Recognition of a polyketide cyclase surface by a minibinder

A protein surface that mixes nonpolar side chains, charged groups and exposed backbone sets a partner two tasks at once: to cover the nonpolar atoms, and to compensate the polar ones for the water they lose. The site considered here, on a polyketide cyclase from Actinomycetes, posed this problem across helices, strands and loops.

Target sequence: MIEFPVVRAQSRVAPAFFHARWCDVATHPEWAPGMEYIRLDGPVRAGATGVMKTRDGVETPIRVSDLVPGAAFQDTVVLDGGELTVRHESHPDGTGSRLELHARIDGPRAAELYASMAGLDEVLAADLAGLIELVESEH

Starting design, a 72-residue minibinder: KKKLTLDPDDYDTSAFKAGLESNLELAKEQRGGEVANMTLKEFIKTPEGKEFVDWQLKRRGLSIDDVEIEIN

A model of the two together, with the target as the first chain:
């Protein structure tokens, strides 16, 4: 297992709104421009499976690997020789939110995959900033 | 009014219901007693629950004035 640097941010908007956006996976391309689509095979819940595609990549299996109401949404993408897991957390911070993204790679090719995805934490930070701008504009 | 049924087994509304459940769980953690035993059906009738529902409906191009929410 290899972990990327944690991505952290803040917003004046309450945590539930960010959690709701993460759970609504079909809307992720609205703030994550590198994402072409995410499509689940059924309703959003822990264990739900589906597919995702980045604009530059191929369609890959994805699953909702954890879902903690009001706190965390976690997805896991199946790669060649490993898995990429991103945990999206929202925490109360006064009337607003403290937001965290935790990305890690597991599997026999984790080191090779990690090297091939250098800068993923910077992409995640930009996507999170876009989400914050979008959510704040709705409030 | 158009009815919108929030059902965890329904593909189109499961994310809406998950977000609403998250809002209620957060309210229970932050305020306790007043809302500790509140159901989703009760929560959507409170000012806070209505605000969250309205926000979710606007993202779908709907207004809370035109929709009746049902919890399944």
């Amino acid at each position: 297992m290899i972990e990327f640097p944690v991505v952290r941010a803040q917003s004046r908007v309450a945590p539930a709104f960010f959690h709701a956006r993460w759970c609504d996976v079909a809307t992720h391309p609205e703030w994550a421009p590198g994402m072409e689509y995410i499509r689940l095979d059924g309703p959003v819940r822990a264990g739900a499976t589906g597919v995702m595609k980045t604009r530059d990549g191929v369609e890959t299996p994805i699953r909702v690997s954890d879902l903690v109401p009001g706190a965390a949404f976690q997805d896991t993408v199946v790669l060649d020789g490993g898995e990429l897991t991103v945990r999206h957390e929202s925490h109360p911070d006064g009337t607003g939110s403290r937001l965290e993204l935790h990305a890690r790679i597991d599997g026999p090719r984790a080191a090779e995959l990690y090297a091939s995805m250098a800068g993923l934490d910077e992409v995640l930070a930009a996507d999170l900033a876009g989400l914050i701008e979008l959510v704040e504009s709705e409030h | 009014k158009k009815k919108l049924t929030l059902d965890p087994d329904d593909y189109d509304t499961s994310a809406f219901k998950a977000g609403l459940e998250s809002n209620l769980e957060l309210a229970k953690e932050q305020r306790g007693g007043e809302v500790a035993n509140m159901t989703l059906k009760e929560f959507i009738k409170t000012p806070e629950g209505k605000e969250f529902v309205d926000w979710q409906l606007k993202r779908r191009g709907l207004s809370i004035d035109d929709v009746e929410i049902e919890i399944n």

All structures, and all judgments of whether a change helped, harmed or preserved binding, came from computation rather than measurement.

The binder initially lay against the target with its first and third helices and a loop preceding the first. A script chose the changes, and each variant was made from and compared with the current lead, the best design up to that point.

Changing D to N at position 9 left the modelled interaction about as strong as before. In the binder's loop, D9 had formed a salt bridge with target R45, and the neutral amide made a hydrogen bond to the same arginine. The charge appeared dispensable, and the starting design remained the current lead.

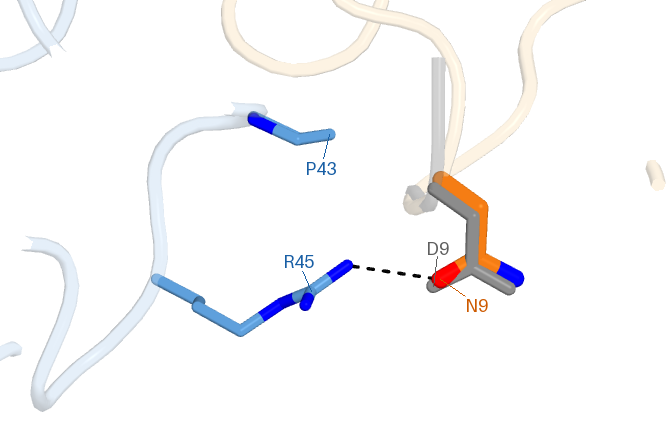
D to N at binder position 9, with the old side chain in gray, the new one in orange, and target P43 and R45 in blue. Each close-up shows one of several predicted models, with close polar atoms joined by dashes; the text goes by what most predictions agree on, which may be fewer bonds.

A variant combining N to S at position 23 with Q to Y at position 56 was predicted to stabilize the complex. In the first helix, N23 had rested against target A16, which serine only grazed. In the third, Q56 had brushed target A20, while tyrosine found no lasting partner. The backbone of binder P8 also lost its hydrogen bond to target R45. These contacts did not explain the gain, and neither change could be credited alone. Both were carried forward.

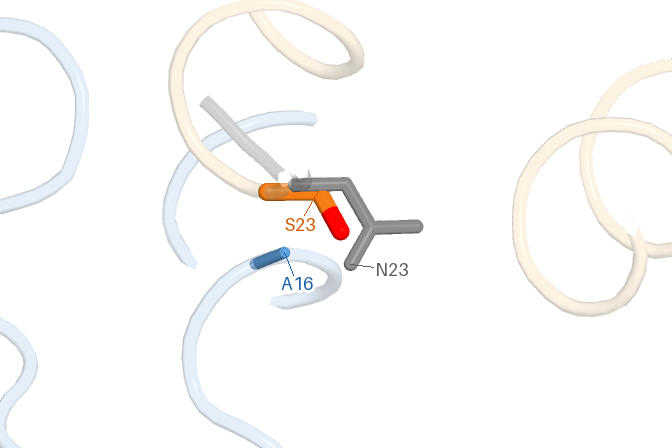
N to S at binder position 23, beside target A16.

The change of E to K at position 29 was expected to enhance affinity, and it joined the current lead. Neither side chain held a steady contact with the target from this first-helix position. Reversing the charge may have improved longer-range electrostatics with an acidic target, although no direct interaction accounted for the result.

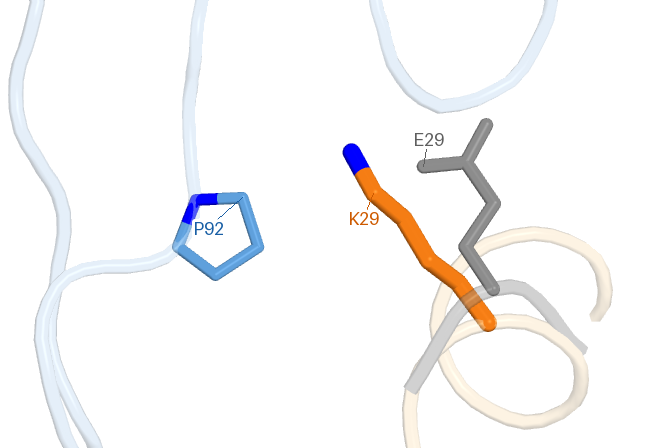
E to K at binder position 29, with target P92.

Together, S to L at position 23 and R to P at position 59 were computed to be highly unfavorable. Binder S23 had scarcely met target A16, but R59, in the third helix, had formed a salt bridge with target D24 and lain against E138 and the like-charged R21. The variant could not be placed reliably on the target. Proline cannot form that bridge and tends to disrupt helices, a plausible cause, though the larger leucine may have contributed.

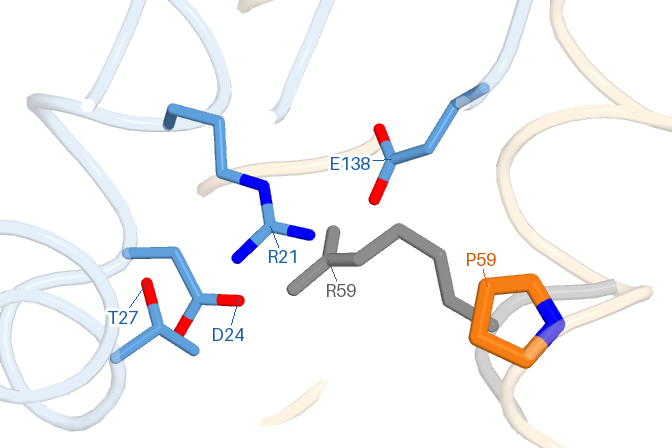
R to P at binder position 59, with target R21, D24, T27 and E138.

Predicted affinity was essentially unchanged by R to D at position 31. This first-helix residue had no persistent target contact in either form, which probably explained its tolerance of a charge reversal. The current lead kept arginine.

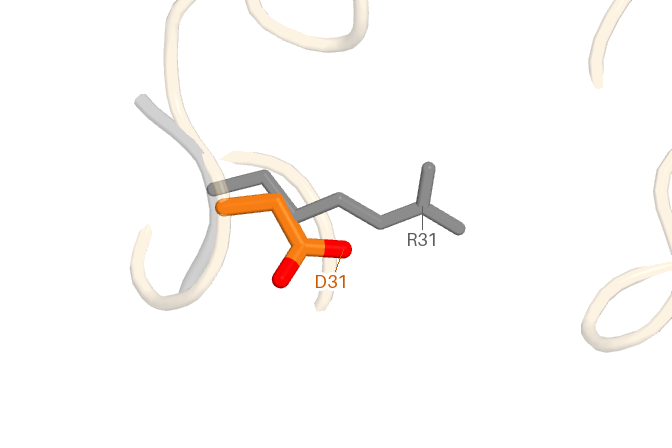
R to D at binder position 31, with no target residue near enough to be drawn.

With S to F at position 14 and S to L at position 22, the modelled interaction became much weaker. Both first-helix serines had bonded to target loops: S14 lay on P43 and hydrogen-bonded to the backbone of V44, while S22 lay on H19 and hydrogen-bonded to the backbone of G70. No trustworthy bound arrangement emerged for the variant. Bulky groups lacking a hydroxyl presumably suited such close approaches poorly, but the two effects could not be separated.

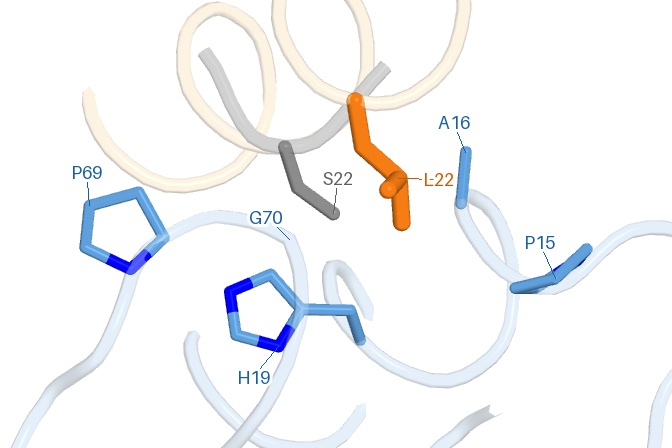
S to L at binder position 22, with target P15, A16, H19, P69 and G70.

Changing E to K at position 51 was expected to reduce affinity. Both side chains leaned on target F17 from the third helix, so the local contact offered no clear explanation. Farther away, binder Y11 lost its hold on target D24 and V25 and met G42 instead. Glutamate was retained.

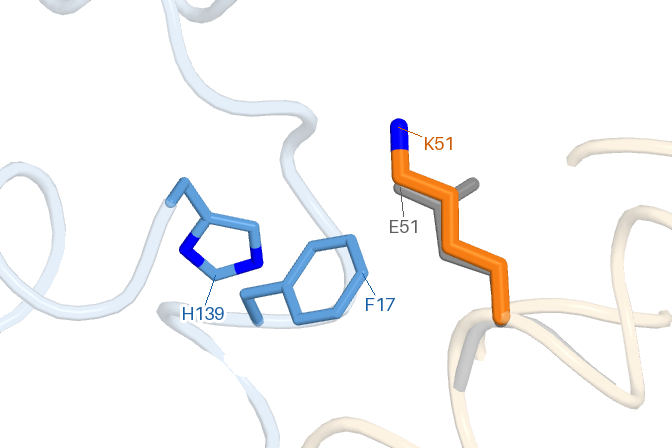
E to K at binder position 51, with target F17 and H139.

The change of L to F at position 26 was predicted to stabilize the complex greatly. Leucine, in the first helix, had covered target P15, A16, G70 and P92, and phenylalanine kept these contacts while reaching S90. Nearby, binder K29 gained a hydrogen bond to the backbone of target G70, and binder Q30 settled against target P92. The broad aromatic face probably fitted this patch of proline rings and small residues better than a branched chain. This variant became the current lead.

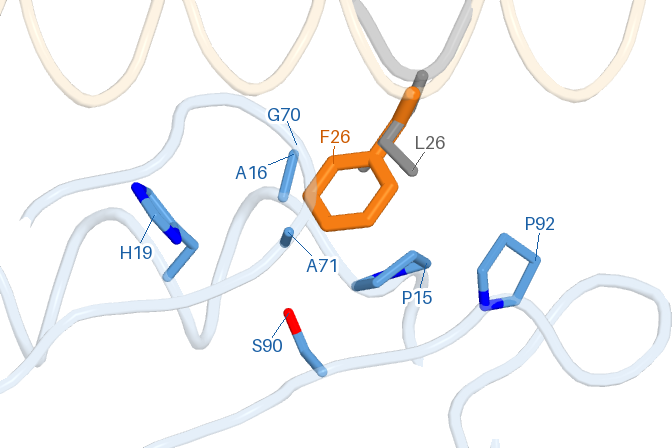
L to F at binder position 26, with target residues including P15, A16, G70, S90 and P92.

Pairing S to T at position 22 with F to V at position 26 made the modelled interaction far weaker. Threonine preserved the hydrogen bonds to target H19 and the G70 backbone, while its packing shifted from P69 toward A16 and G70. Valine reached only target P92, and binder K29 lost its hydrogen bond. Uncovering the patch beneath the ring seemed the likelier cause, although threonine was not tested alone.

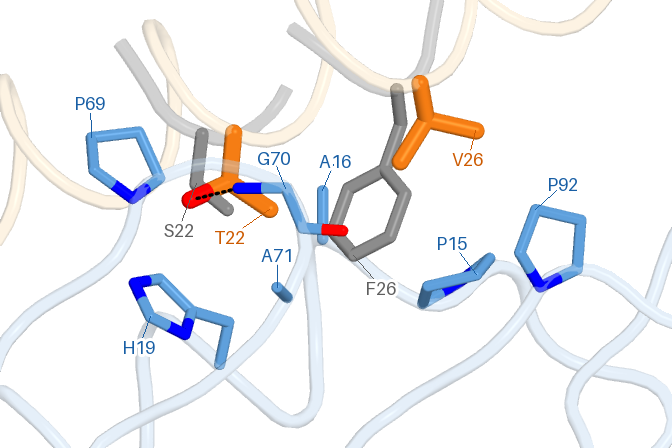
S to T at binder position 22 and F to V at position 26, with target residues including A16, H19, P69, G70 and P92.

A large loss of affinity was predicted for Y to F at position 11 combined with F to L at position 26. From the first helix, Y11 had hydrogen-bonded to target D24 and the backbone of V25 and A26, while nestling against V25, A26, L40 and V44. Without the hydroxyl, the ring touched only L40 and G42. Leucine gave up target G70 and S90, and the contacts of binder K29 and Q30 disappeared. A new salt bridge between binder R60 and target D24 evidently did not compensate.

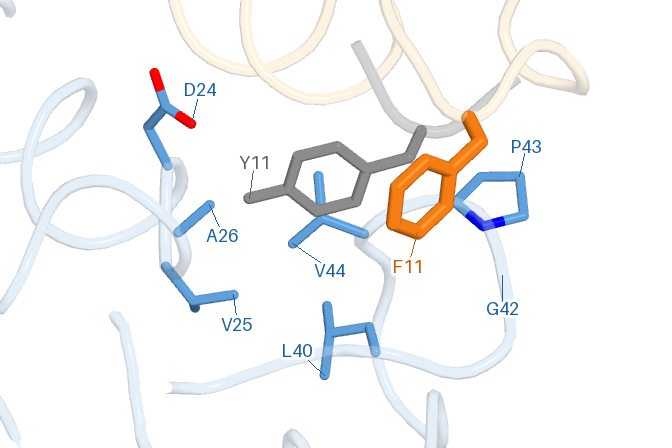
Y to F at binder position 11, with target residues including D24, V25, A26, L40 and G42.

The variant carrying F to L at position 26 and W to R at position 55 was computed to be strongly unfavorable. Leucine retained only target P15 and P92. In the third helix, W55 had spanned target F17, A20, R21 and H139 and hydrogen-bonded to E138, whereas arginine kept just F17 and H139. Both helices lost packing, so either change or both could have been responsible.

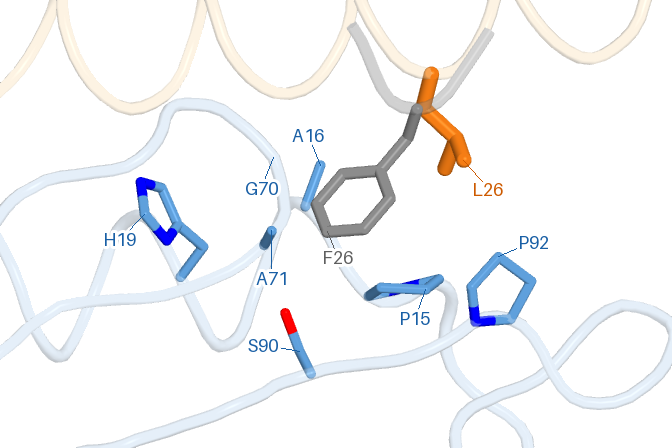
F to L at binder position 26, with target residues including P15, G70, S90 and P92.

Changing Y to K at position 11 was computed to be roughly neutral. The tyrosine's contacts gave way to a hydrogen bond with the backbone of target L40 and packing against G42. Its extensive network was thus apparently replaceable, perhaps because the flexible lysine found another backbone partner. The current lead kept Y11.

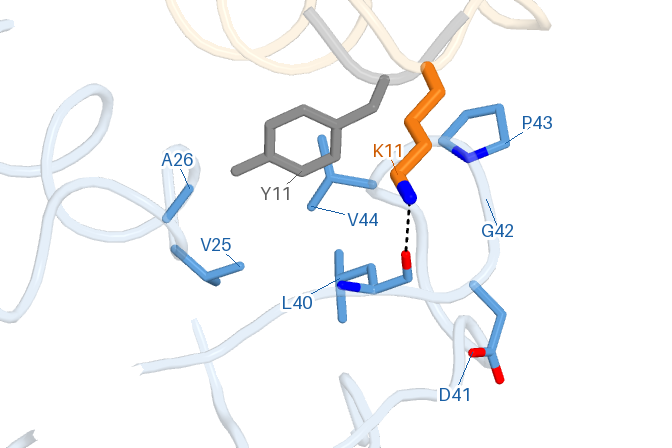
Y to K at binder position 11, with target residues including V25, A26, L40, G42 and V44.

The predicted stability of the complex held about steady with D to E at position 9. Either acid merely skimmed target P43, so the extra methylene group seemed to have little to act on. The change was not adopted.

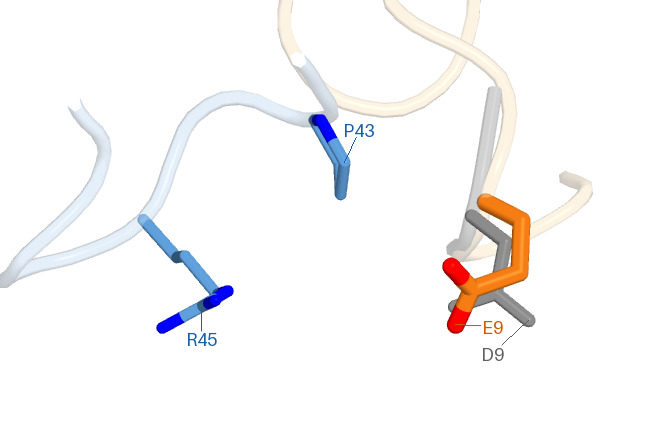
D to E at binder position 9, with target P43 and R45.

The change of W to F at position 55 was expected to reduce affinity sharply. Phenylalanine touched target F17, E138 and H139, but it no longer reached A20 or R21 and had no ring NH to donate to E138. Binder Y11 also let go of target D24 and V25. Aromatic character alone appeared insufficient here, suggesting a need for the indole's size, its hydrogen bond, or both.

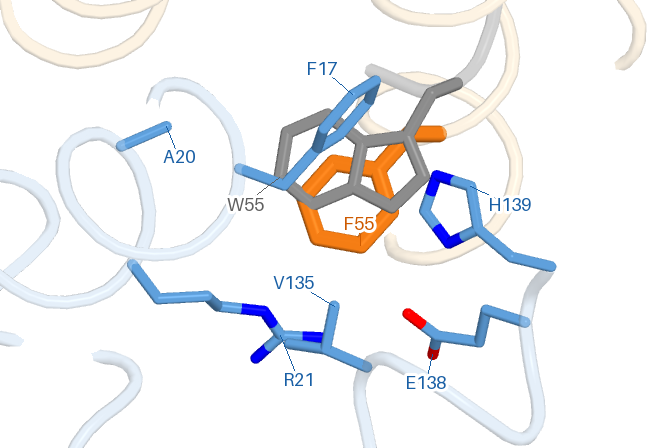
W to F at binder position 55, with target residues including F17, A20, R21, E138 and H139.

Combining D to R at position 9 with F to L at position 26 was predicted to destabilize the complex severely. Arginine, like aspartate, made only glancing contact with target P43. Leucine kept most of its patch but lost target S90, and binder K29 and Q30 again disengaged. Since position 9 had tolerated other changes, and phenylalanine alone had been far preferable to leucine, position 26 was the probable source of the loss.

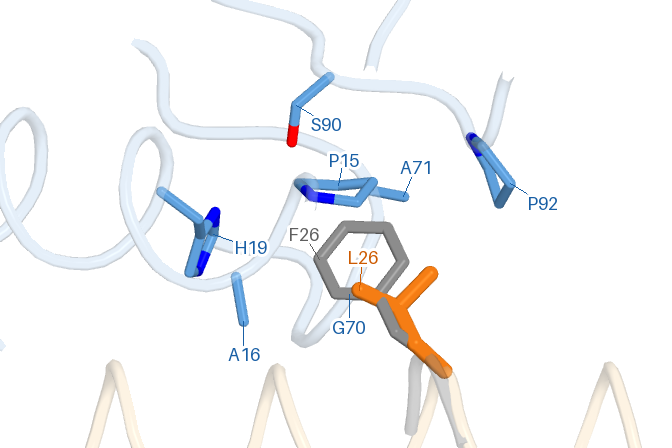
F to L at binder position 26, shown among target P15, A16, G70, S90 and P92.

The modelled interaction grew much weaker with Y to V at position 11 and E to Y at position 25. Valine touched target G42 and P43 but made none of the hydrogen bonds available to tyrosine or lysine. Farther along the first helix, E25 had rested on target P69, whereas Y25 lay on G70. Binder S22 also lost target P69, and binder F26 lost A16. The cost could have come from the missing polar group, the disturbed packing near the new ring, or both.

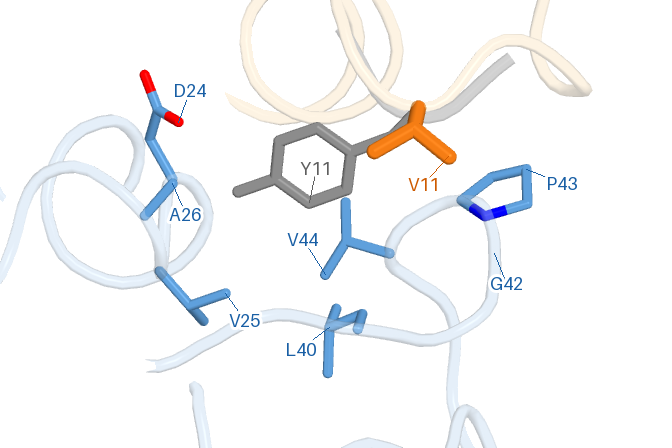
Y to V at binder position 11, with target residues including D24, V25, G42 and P43.

Changing A to G at position 15 was computed to be very unfavorable. The alanine methyl group had pressed against target D24, while glycine made only faint contact with V44. Binder Y11 shifted from target D24 and V25 toward G42, and binder P8 regained its backbone hydrogen bond to target R45. Glycine may have both left a gap and loosened the first helix.

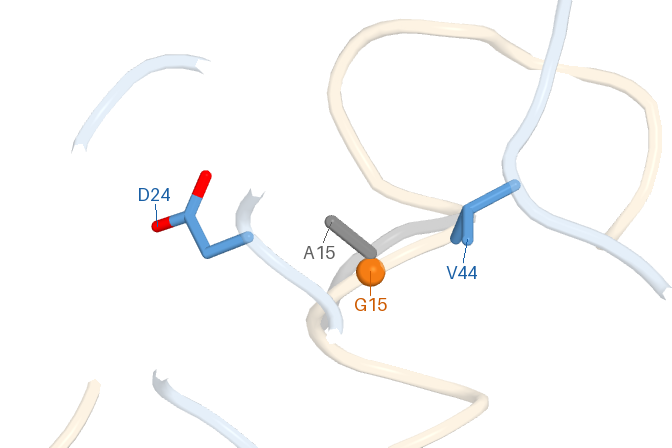
A to G at binder position 15, with target D24 and V44.

The best design overall carried N to S at position 23, L to F at position 26, E to K at position 29 and Q to Y at position 56. Its interface was modelled with confidence, and its predicted interaction was far stronger than that of the starting design.

Final sequence: KKKLTLDPDDYDTSAFKAGLESSLEFAKKQRGGEVANMTLKEFIKTPEGKEFVDWYLKRRGLSIDDVEIEIN

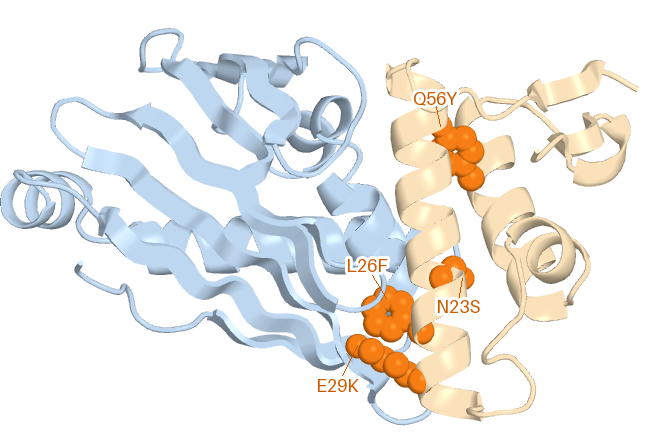
The final complex, with the target in pale blue, the binder in pale orange, and side chains that differ from the start as orange spheres.

For this target, the predictions favored a binder with two aromatic anchors: phenylalanine at position 26, over the target patch containing P15, G70, S90 and P92, and tryptophan at position 55, spanning target F17, A20, R21 and H139 while bonding to E138. They also favored keeping small residues along the first helix, with alanine at 15 and serines at 14 and 22 bonding to target backbone, as well as arginine at 59 opposite target D24. The evidence for the serines and the arginine came only from paired changes. Position 11 accepted tyrosine or lysine, both long and able to donate hydrogen bonds. Charge preferences depended on location, with lysine preferred at 29, glutamate at 51, and little sensitivity at 9 or 31. The changes to avoid, by these predictions, were shrinking either anchor, placing glycine at 15 or lysine at 51, and, less certainly, putting proline at 59 or bulky nonpolar groups at 14 and 22.